The target was DNA-binding protein HU from unclassified Solirubrobacterales.

Target sequence: MALVGKDDLVREVAERSGLGVGEAKRAVEATLKAIEEQMSAGNEVRLTGFGKFSVSHREARMGRNPQTGETMQIAAKTVPRFSAGAELKKAVS

Starting antibody Fv, numbered sequentially along each chain: VH: QVQLVETGGGLVQPGGSLRLSCEASEITISDYVMTWVRQAPGKGLEWVSLISISGNTDLSDSLKGRFTVSRDNSKNTMNLEMNSLRAGDTAVYYCARELFGRSYGMDVWGQGTTVTVSS VL: AIQLTQSPSSLSASVGDRVTITCQATHDIEGVLNWYQQKPGKAPKLLIYDASKLETGVPSRFSGSGFGTTFTFTISSLQPEDIATYFCHQAYESEKIFGPGTKVEIK

Co-folded model of the target and the binder:
Amino acid sequence: MALVGKDDLVREVAERSGLGVGEAKRAVEATLKAIEEQMSAGNEVRLTGFGKFSVSHREARMGRNPQTGETMQIAAKTVPRFSAGAELKKAVS
Amino acid sequence: QVQLVETGGGLVQPGGSLRLSCEASEITISDYVMTWVRQAPGKGLEWVSLISISGNTDLSDSLKGRFTVSRDNSKNTMNLEMNSLRAGDTAVYYCARELFGRSYGMDVWGQGTTVTVSS
Amino acid sequence: AIQLTQSPSSLSASVGDRVTITCQATHDIEGVLNWYQQKPGKAPKLLIYDASKLETGVPSRFSGSGFGTTFTFTISSLQPEDIATYFCHQAYESEKIFGPGTKVEIK
């Protein structure tokens, strides 16, 4: 098992597509940035056959401060989420 | 063990056409980037074209419109169709393969086939 | 489009000498540069990929370095079998071109 970093992925994209390595790098980086900007704008990014990028909301709640043991309020927040599509789930099963 | 063999070279008049073939043994050609490179007599290496793993093609800008590269997976061959040939196309034509992860570095080459374009 | 130059265009050196060849790109290509050796009458042979990575079976006297626009190829101790033309090759952009070559001879 190997860890595939961005540089390794970019080279694979290049060889699969025929793009120069720099062209593939710019395309991959632009793709990631486009997804980030759409999610920041409150939109979903759905890549049919792969999955969906979205933002979900967590409600404010009460918890305990692990340092003091005192009850504290944990603020509401938005979190990024990825949901795999059926074809991606099938590919890894 | 892995071998690439080019065929189809020969003597042709200006304006003519040729089809080169590169047959691979011991590998499945569609698993690799495959490349055509040419070398005119006494000159350096000139990149001609490639086919990506997914089957996308790319050609040198100066050859677009005259040359076409293709892959026949059933015959395990890559082909170069050359049209409107000129004296400047006279060269040894090599096919080459990149082992995955070499950033288009070509680790296996054929012995080449000679194309001569003359009146 | 990216252009490559090599210097010198040719050189003569003695057996045992250190030989250095420079490849210059007109635009930043990061480390995406390969080096080939071509002996007379033979197909090229890949020596180095990604600027500095030695291909399997290539003697350790061959090395490469560089990043961006300037790259060097070095033979640490020239041997008689190293008589050849050496080419750089960039694959950062779609026109995956070769440099013009450097001819190496023995004095």
């Amino acid at each position: 098992m190997a860890l595939v970093g961005k540089d390794d992925l970019v080279r694979e994209v290049a060889e699969r597509s025929g793009l120069g390595v720099g062209e593939a790098k710019r395309a991959v980086e632009a793709t990631l940035k486009a997804i980030e900007e759409q999610m920041s704008a409150g939109n979903e990014v759905r890549l049919t056959g792969f999955g969906k990028f979205s933002v979900s909301h967590r409600e404010a709640r009460m918890g305990r401060n692990p340092q003091t043991g005192e009850t504290m309020q944990i603020a509401a927040k938005t979190v990024p989420r990825f949901s795999a599509g059926a074809e991606l789930k099938k590919a890894v099963s | 063990q892995v071998q690439l063999v080019e065929t189809g070279g020969g003597l042709v008049q200006p304006g003519g056409s040729l089809r080169l073939s590169c047959e691979a043994s011991e590998i499945t050609i569609s698993d690799y980037v495959m490349t055509w490179v040419r070398q005119a007599p006494g000159k350096g290496l000139e990149w001609v074209s490639l086919i990506s793993i997914s089957g996308n093609t790319d050609l040198s800008d100066s050859l677009k419109g005259r040359f076409t590269v293709s892959r026949d997976n059933s015959k395990n061959t890559m082909n170069l169709e050359m049209n409107s040939l000129r004296a400047g196309d006279t060269a040894v034509y090599y096919c080459a393969r990149e082992l995955f992860g070499r950033s288009y570095g070509m680790d296996v080459w054929g012995q080449g086939t000679t194309v001569t374009v003359s009146s | 489009a990216i252009q490559l130059t090599q210097s010198p265009s040719s050189l003569s050196a003695s057996v045992g000498d250190r030989v250095t060849i420079t490849c210059q790109a007109t635009h930043d290509i990061e480390g995406v540069l390969n080096w080939y050796q071509q002996k007379p009458g033979k197909a090229p042979k890949l020596l180095i990929y990604d600027a500095s990575k030695l291909e399997t079976g290539v003697p350790s006297r061959f090395s490469g370095s560089g990043f961006g626009t300037t790259f060097t190829f070095t033979i640490s101790s020239l041997q008689p079998e190293d008589i050849a033309t050496y080419f750089c090759h960039q694959a950062y952009e779609s026109e995956k071109i070769f440099g013009p070559g450097t001819k190496v001879e023995i004095k």

All structures and binding outcomes described here were predicted by computation, and none came from an assay.

The first trial made the substitution VH S52R in CDR-H2, where the serine hydrogen-bonded to the backbone of target R16 and rested against target S17. The S52R form was predicted to perform far worse than the starting design, which remained the template. No reliable bound arrangement emerged, perhaps because arginine was too long for a site so near the target's main chain.

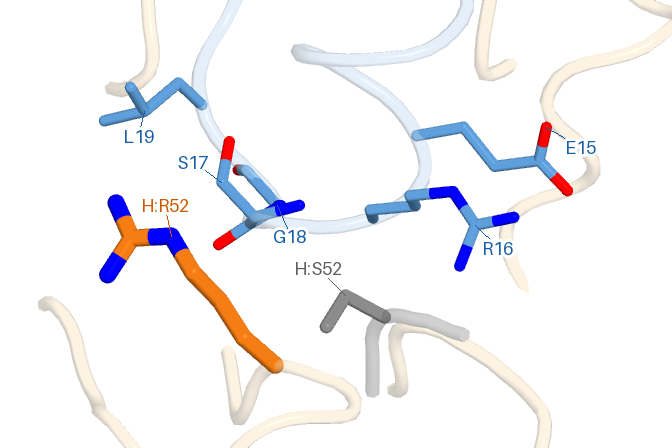
VH S52R near target E15, R16 and S17, with the old side chain gray, the new one orange and target residues blue. Here and below, any dashes link polar atoms that lie close in one sampled model; the text follows the consensus of the predictions, so the two can differ.

Trial 2 concerned VH F100R in CDR-H3, whose phenylalanine lay against target E12 and E15. Relative to the template, predicted affinity was raised, and the substitution was carried forward. The arginine formed a salt bridge with target E12 and still touched E15, while VH I53 gained contact with target R16. A cation probably suited these acidic helix residues better than a nonpolar ring, despite the like charge of target R16 nearby.

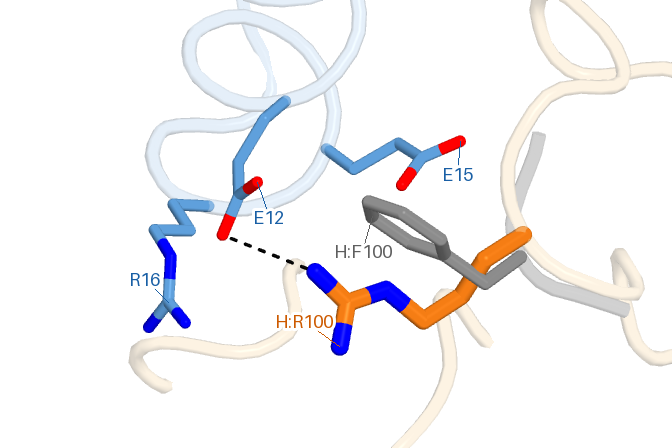
VH F100R beside target E12, E15 and R16.

Trial 3 introduced VH S52N, replacing the serine that met target R16 and S17. The binder was now expected to bind far less readily. Asparagine bonded to the backbone of target S17 instead of R16, and VH S54 and N56 each lost a hydrogen bond to the target's main chain. A new bond from VL Y92 to target R26 apparently could not offset this disturbance of CDR-H2.

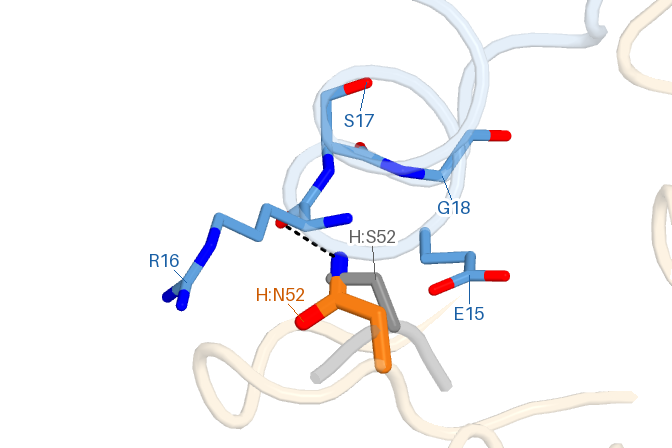
VH S52N with target residues E15 through G18.

Trial 4 paired VH S103T with VH Y104W in CDR-H3. The serine hydrogen-bonded to target R11; the tyrosine lay against target A14, G18, L19 and V21, bonding to the backbone of all but V21. This form performed worse than the template in the prediction. Threonine touched target V21 instead of R11, tryptophan kept only contact with target G18, and VH R100 no longer rested on target E15. Lost hydrogen bonds or added bulk may have been responsible, but neither substitution was tested alone.

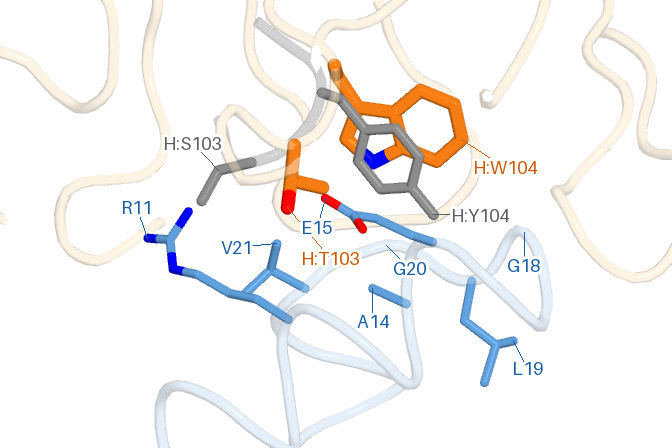
VH S103T and Y104W near target R11, A14, G18, L19 and V21.

Trial 5 examined VL Y92R in CDR-L3. The tyrosine lay against target G22, and its main chain hydrogen-bonded to those of target V21 and G22. Computed affinity was greatly lowered. The variant could not be placed reliably on the target, suggesting that the side chain mattered even though the hydrogen bonds came from the backbone.

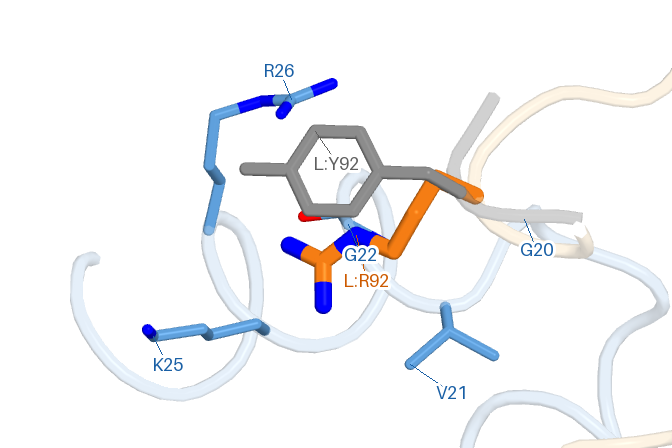
VL Y92R laid onto the template's pose, near target V21, G22, K25 and R26.

In trial 6, VH Y104G removed the ring that spanned target A14, G18, L19 and V21. The binder was predicted to bind about as before, and the template was kept. Glycine made no lasting contact, and VH E98 no longer sat against target E15. Relief of that like-charge pairing may have compensated, but the contacts did not readily explain why so well-connected a tyrosine was dispensable.

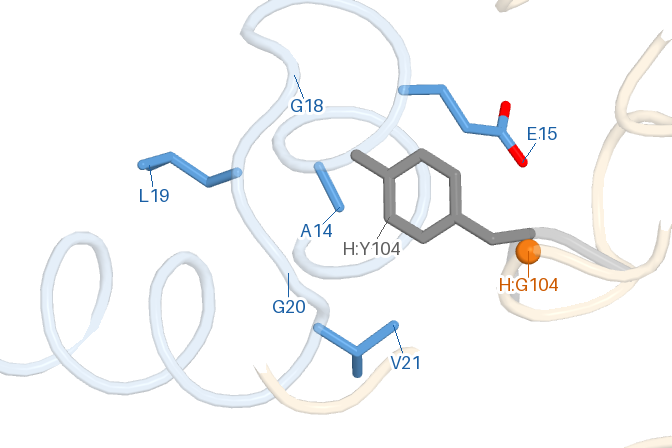
VH Y104G opposite target A14, G18, L19 and V21.

Trial 7, VL Y92W, enlarged the aromatic residue that met target V21 and G22. Against the target, the Y92W form was modelled as performing worse than the template. Tryptophan preserved the backbone bonds and added packing against target V21, but VH I53 lost touch with target R16 and VH E98 with target E15. The larger ring may have shifted how the whole Fv sat.

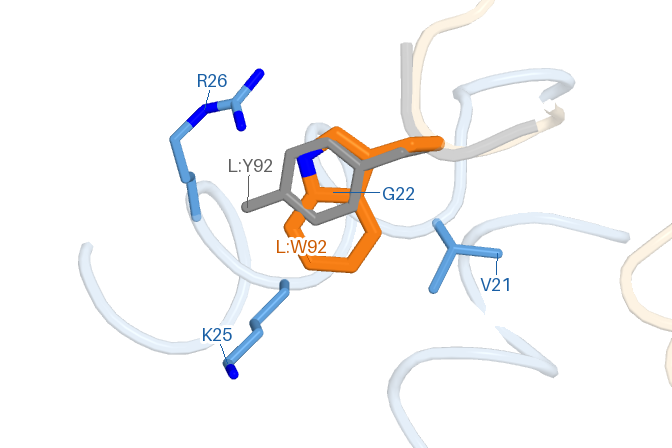
VL Y92W beside target V21, G22, K25 and R26.

Trial 8 tested VL E93V in CDR-L3, where the glutamate formed a salt bridge with target R26 but also lay near the acidic target E23. Predicted affinity was neither appreciably raised nor lowered, so the template stood. Valine only grazed target G20 and E23. Losing an attraction and a repulsion together plausibly left little net change.

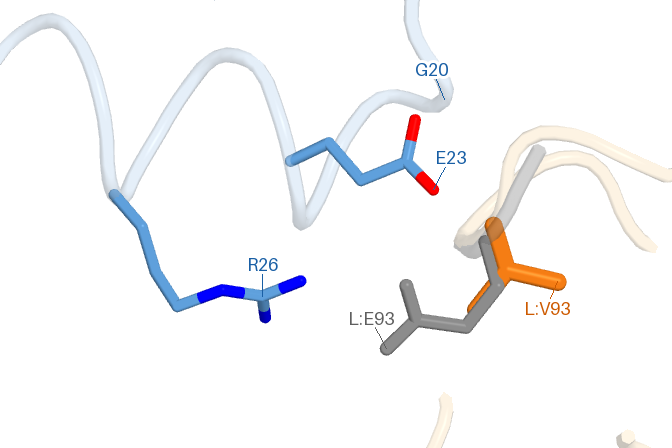
VL E93V with target G20, E23 and R26.

Trial 9 combined VL K53G in CDR-L2 with VL S94I in CDR-L3. The lysine had no consistent contact, whereas the serine hydrogen-bonded to target E23 through both backbone and side chain. Carrying both substitutions, the binder was expected to bind far less readily. No dependable complex was obtained. Loss of the serine hydroxyl was a plausible cause, although glycine might also have loosened CDR-L2.

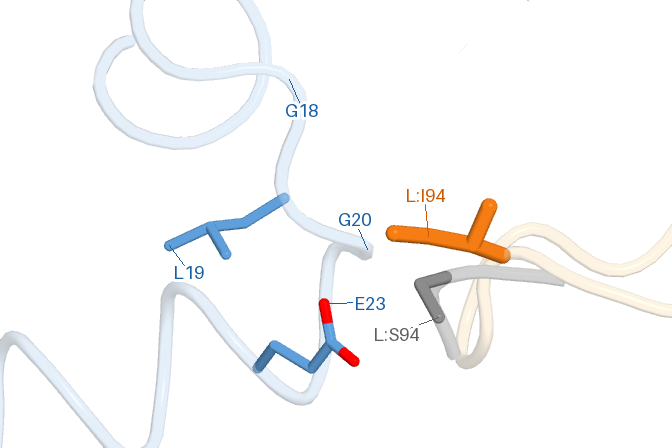
VL S94I superimposed on the template's pose, near target G18, L19, G20 and E23.

Trial 10 made VL Y92T, removing the ring that lay against target G22. The Y92T form was predicted to perform far worse than the template. Like the arginine variant, it had no well-defined placement, which suggested that a small hydroxyl-bearing residue could not stand in for the aromatic ring.

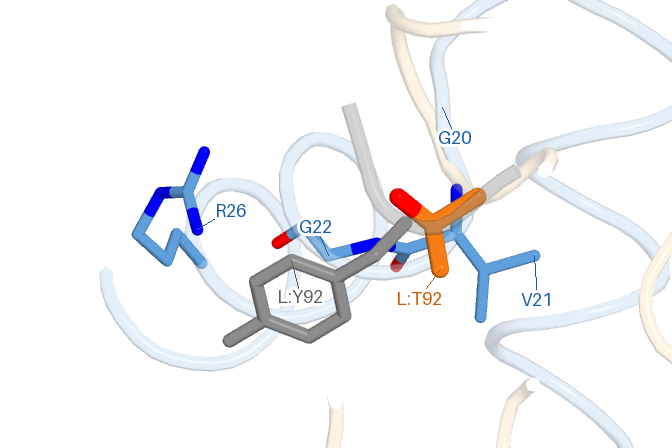
VL Y92T laid onto the template's pose, beside target G20, V21, G22 and R26.

Trial 11 joined VH S54N in CDR-H2 with VL E93S. The VH serine hydrogen-bonded to the backbone of target R16, and the VL glutamate lay near target E23 and paired with R26. Computed affinity was raised, and this variant became the template. Asparagine kept the main-chain bond to target R16 while also bonding to and packing against that arginine; the new VL serine merely brushed target G20. Fuller engagement of the arginine may have helped, but the gain could be assigned only to the pair.

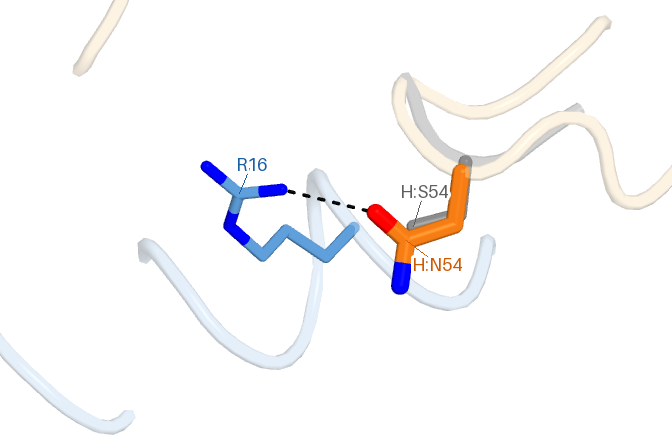
VH S54N next to target R16.

Trial 12 placed VH S52I at the serine that bonded to the backbone of target R16 and touched S17. The binder was now predicted to bind far less readily. Isoleucine still touched target S17 but offered no hydrogen bond, and neighbouring VH I53 lost its backbone bond to target E15 and its packing against E15 and R16. With arginine and asparagine also disfavored, the site appeared to need serine's small size as well as its hydroxyl.

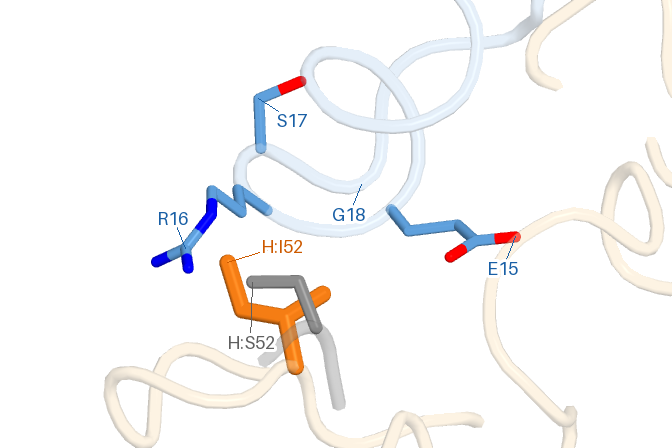
VH S52I alongside target E15, R16, S17 and G18.

Trial 13, VL S93T, added a methyl group to a residue that scarcely reached target G20. The S93T form was computed to perform on a par with the template, which was retained. Threonine made only glancing contact with target G20 and E23, consistent with a tolerant position at the rim of the interface.

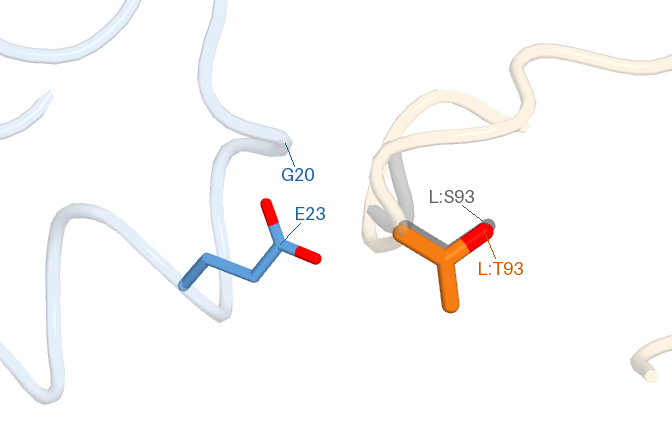
VL S93T near target G20 and E23.

Trial 14 brought together VH G101V in CDR-H3 and VL D50S in CDR-L2. The glycine backbone hydrogen-bonded to target E15, and the aspartate formed a salt bridge with target R11. Relative to the template, predicted affinity was sharply lowered. Neither new residue held a contact, and others rearranged: VH R100 and Y104 reached target R11, while VH I53 left target R16 and VH E98 left target E15. Either lost polar interaction, or both, could have accounted for the decline.

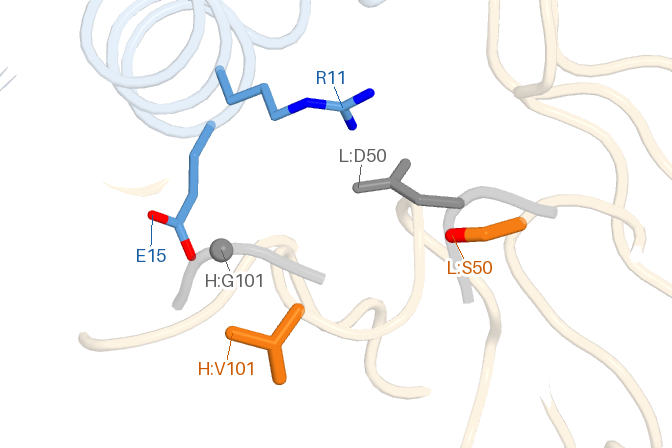
VH G101V and VL D50S with target R11 and E15.

Trial 15 introduced VL K96M in CDR-L3, where the lysine hydrogen-bonded to the backbone of target G18. So altered, the binder was expected to bind far less readily. Its position on the target became uncertain. Methionine has a similar reach but no amino group, so the polar link to the target's loop was probably important.

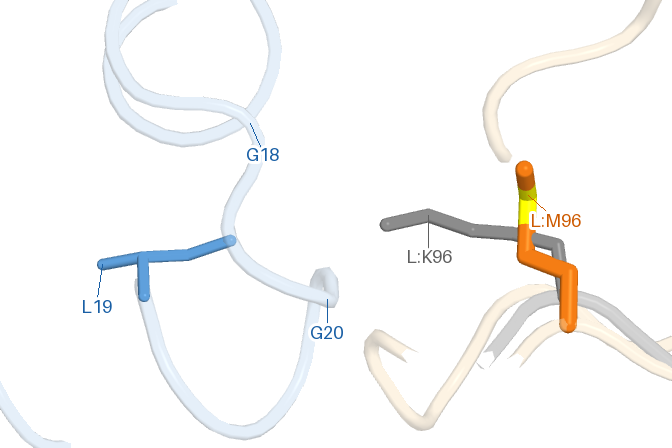
VL K96M superimposed on the template's pose, by target G18, L19 and G20.

Trial 16 made VL G31N in CDR-L1, at a glycine with no persistent target contact. The G31N form was predicted to perform better than the template and replaced it. Asparagine hydrogen-bonded to target R11, which was already held by VL D50 and VH S103. The benefit likely came from giving that arginine another partner without displacing the existing ones.

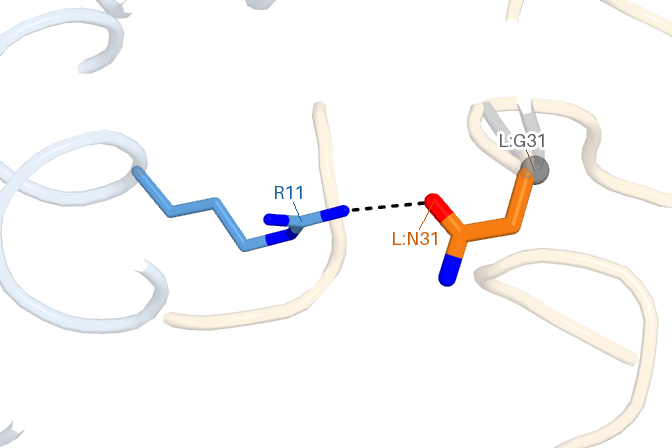
VL G31N beside target R11.

Trial 17 combined VL A91K and VL Y92V in CDR-L3. Both old residues made main-chain bonds to target V21, and the tyrosine also bonded to and lay against target G22. Modelled affinity was greatly lowered. The backbone bonds survived and VH R100 regained a salt bridge with target E12, but the packing on target G22 disappeared, as did the bond from VH Y104 to target G18 and the contact of VH E98 with target E15. Loss of the ring fitted earlier results at VL 92, though the lysine may have contributed.

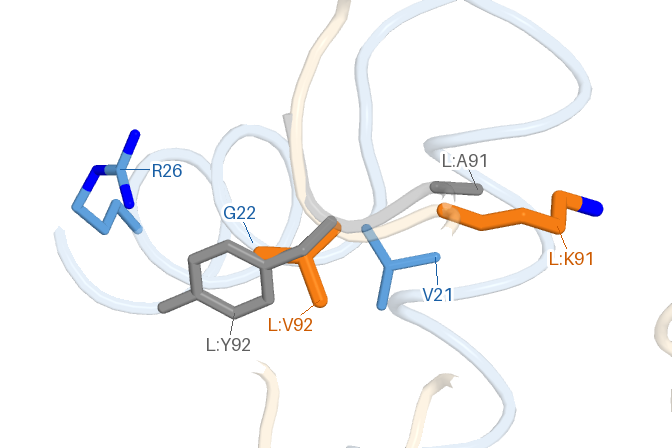
VL A91K and Y92V near target V21, G22 and R26.

The best design was that of trial 16, carrying VH S54N and F100R with VL G31N and E93S. It was predicted to bind far better than the starting Fv, and its interface was modelled with confidence.

Final sequence: VH: QVQLVETGGGLVQPGGSLRLSCEASEITISDYVMTWVRQAPGKGLEWVSLISINGNTDLSDSLKGRFTVSRDNSKNTMNLEMNSLRAGDTAVYYCARELRGRSYGMDVWGQGTTVTVSS VL: AIQLTQSPSSLSASVGDRVTITCQATHDIENVLNWYQQKPGKAPKLLIYDASKLETGVPSRFSGSGFGTTFTFTISSLQPEDIATYFCHQAYSSEKIFGPGTKVEIK

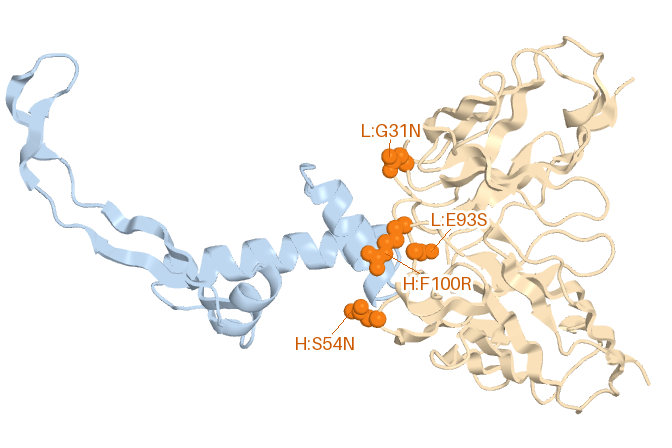
The whole final complex, with the target pale blue, the binder pale orange and side chains that differ from the start as orange spheres.

Taken together, the predictions favored a binder that hydrogen-bonded along the target's main chain from A14 to G22, where one helix ran through a short loop into the next. VH S52, I53, N54 and N56 held one end of this stretch, and VL A91, Y92 and K96 the other. The clearest preferences were for a small serine at VH 52, tyrosine at VL 92 and a hydrogen-bonding lysine at VL 96.

The target's charged helix face was best met by polar partners: arginine at VH 100 near target E12 and E15, although its salt bridge was absent from the final model, and asparagine at VL 31 for target R11. On the weaker evidence of paired substitutions, the predictions also favored VH N54 with VL S93, and keeping VH G101, VH S103, VL D50 and VL S94. VL 93 accepted several side chains, and VH 104 tolerated glycine despite the tyrosine's extensive contacts. The changes to avoid were added bulk at VH 52, a larger ring or no ring at VL 92, and nonpolar replacements for the hydrogen-bond donors at VH 52 and VL 96.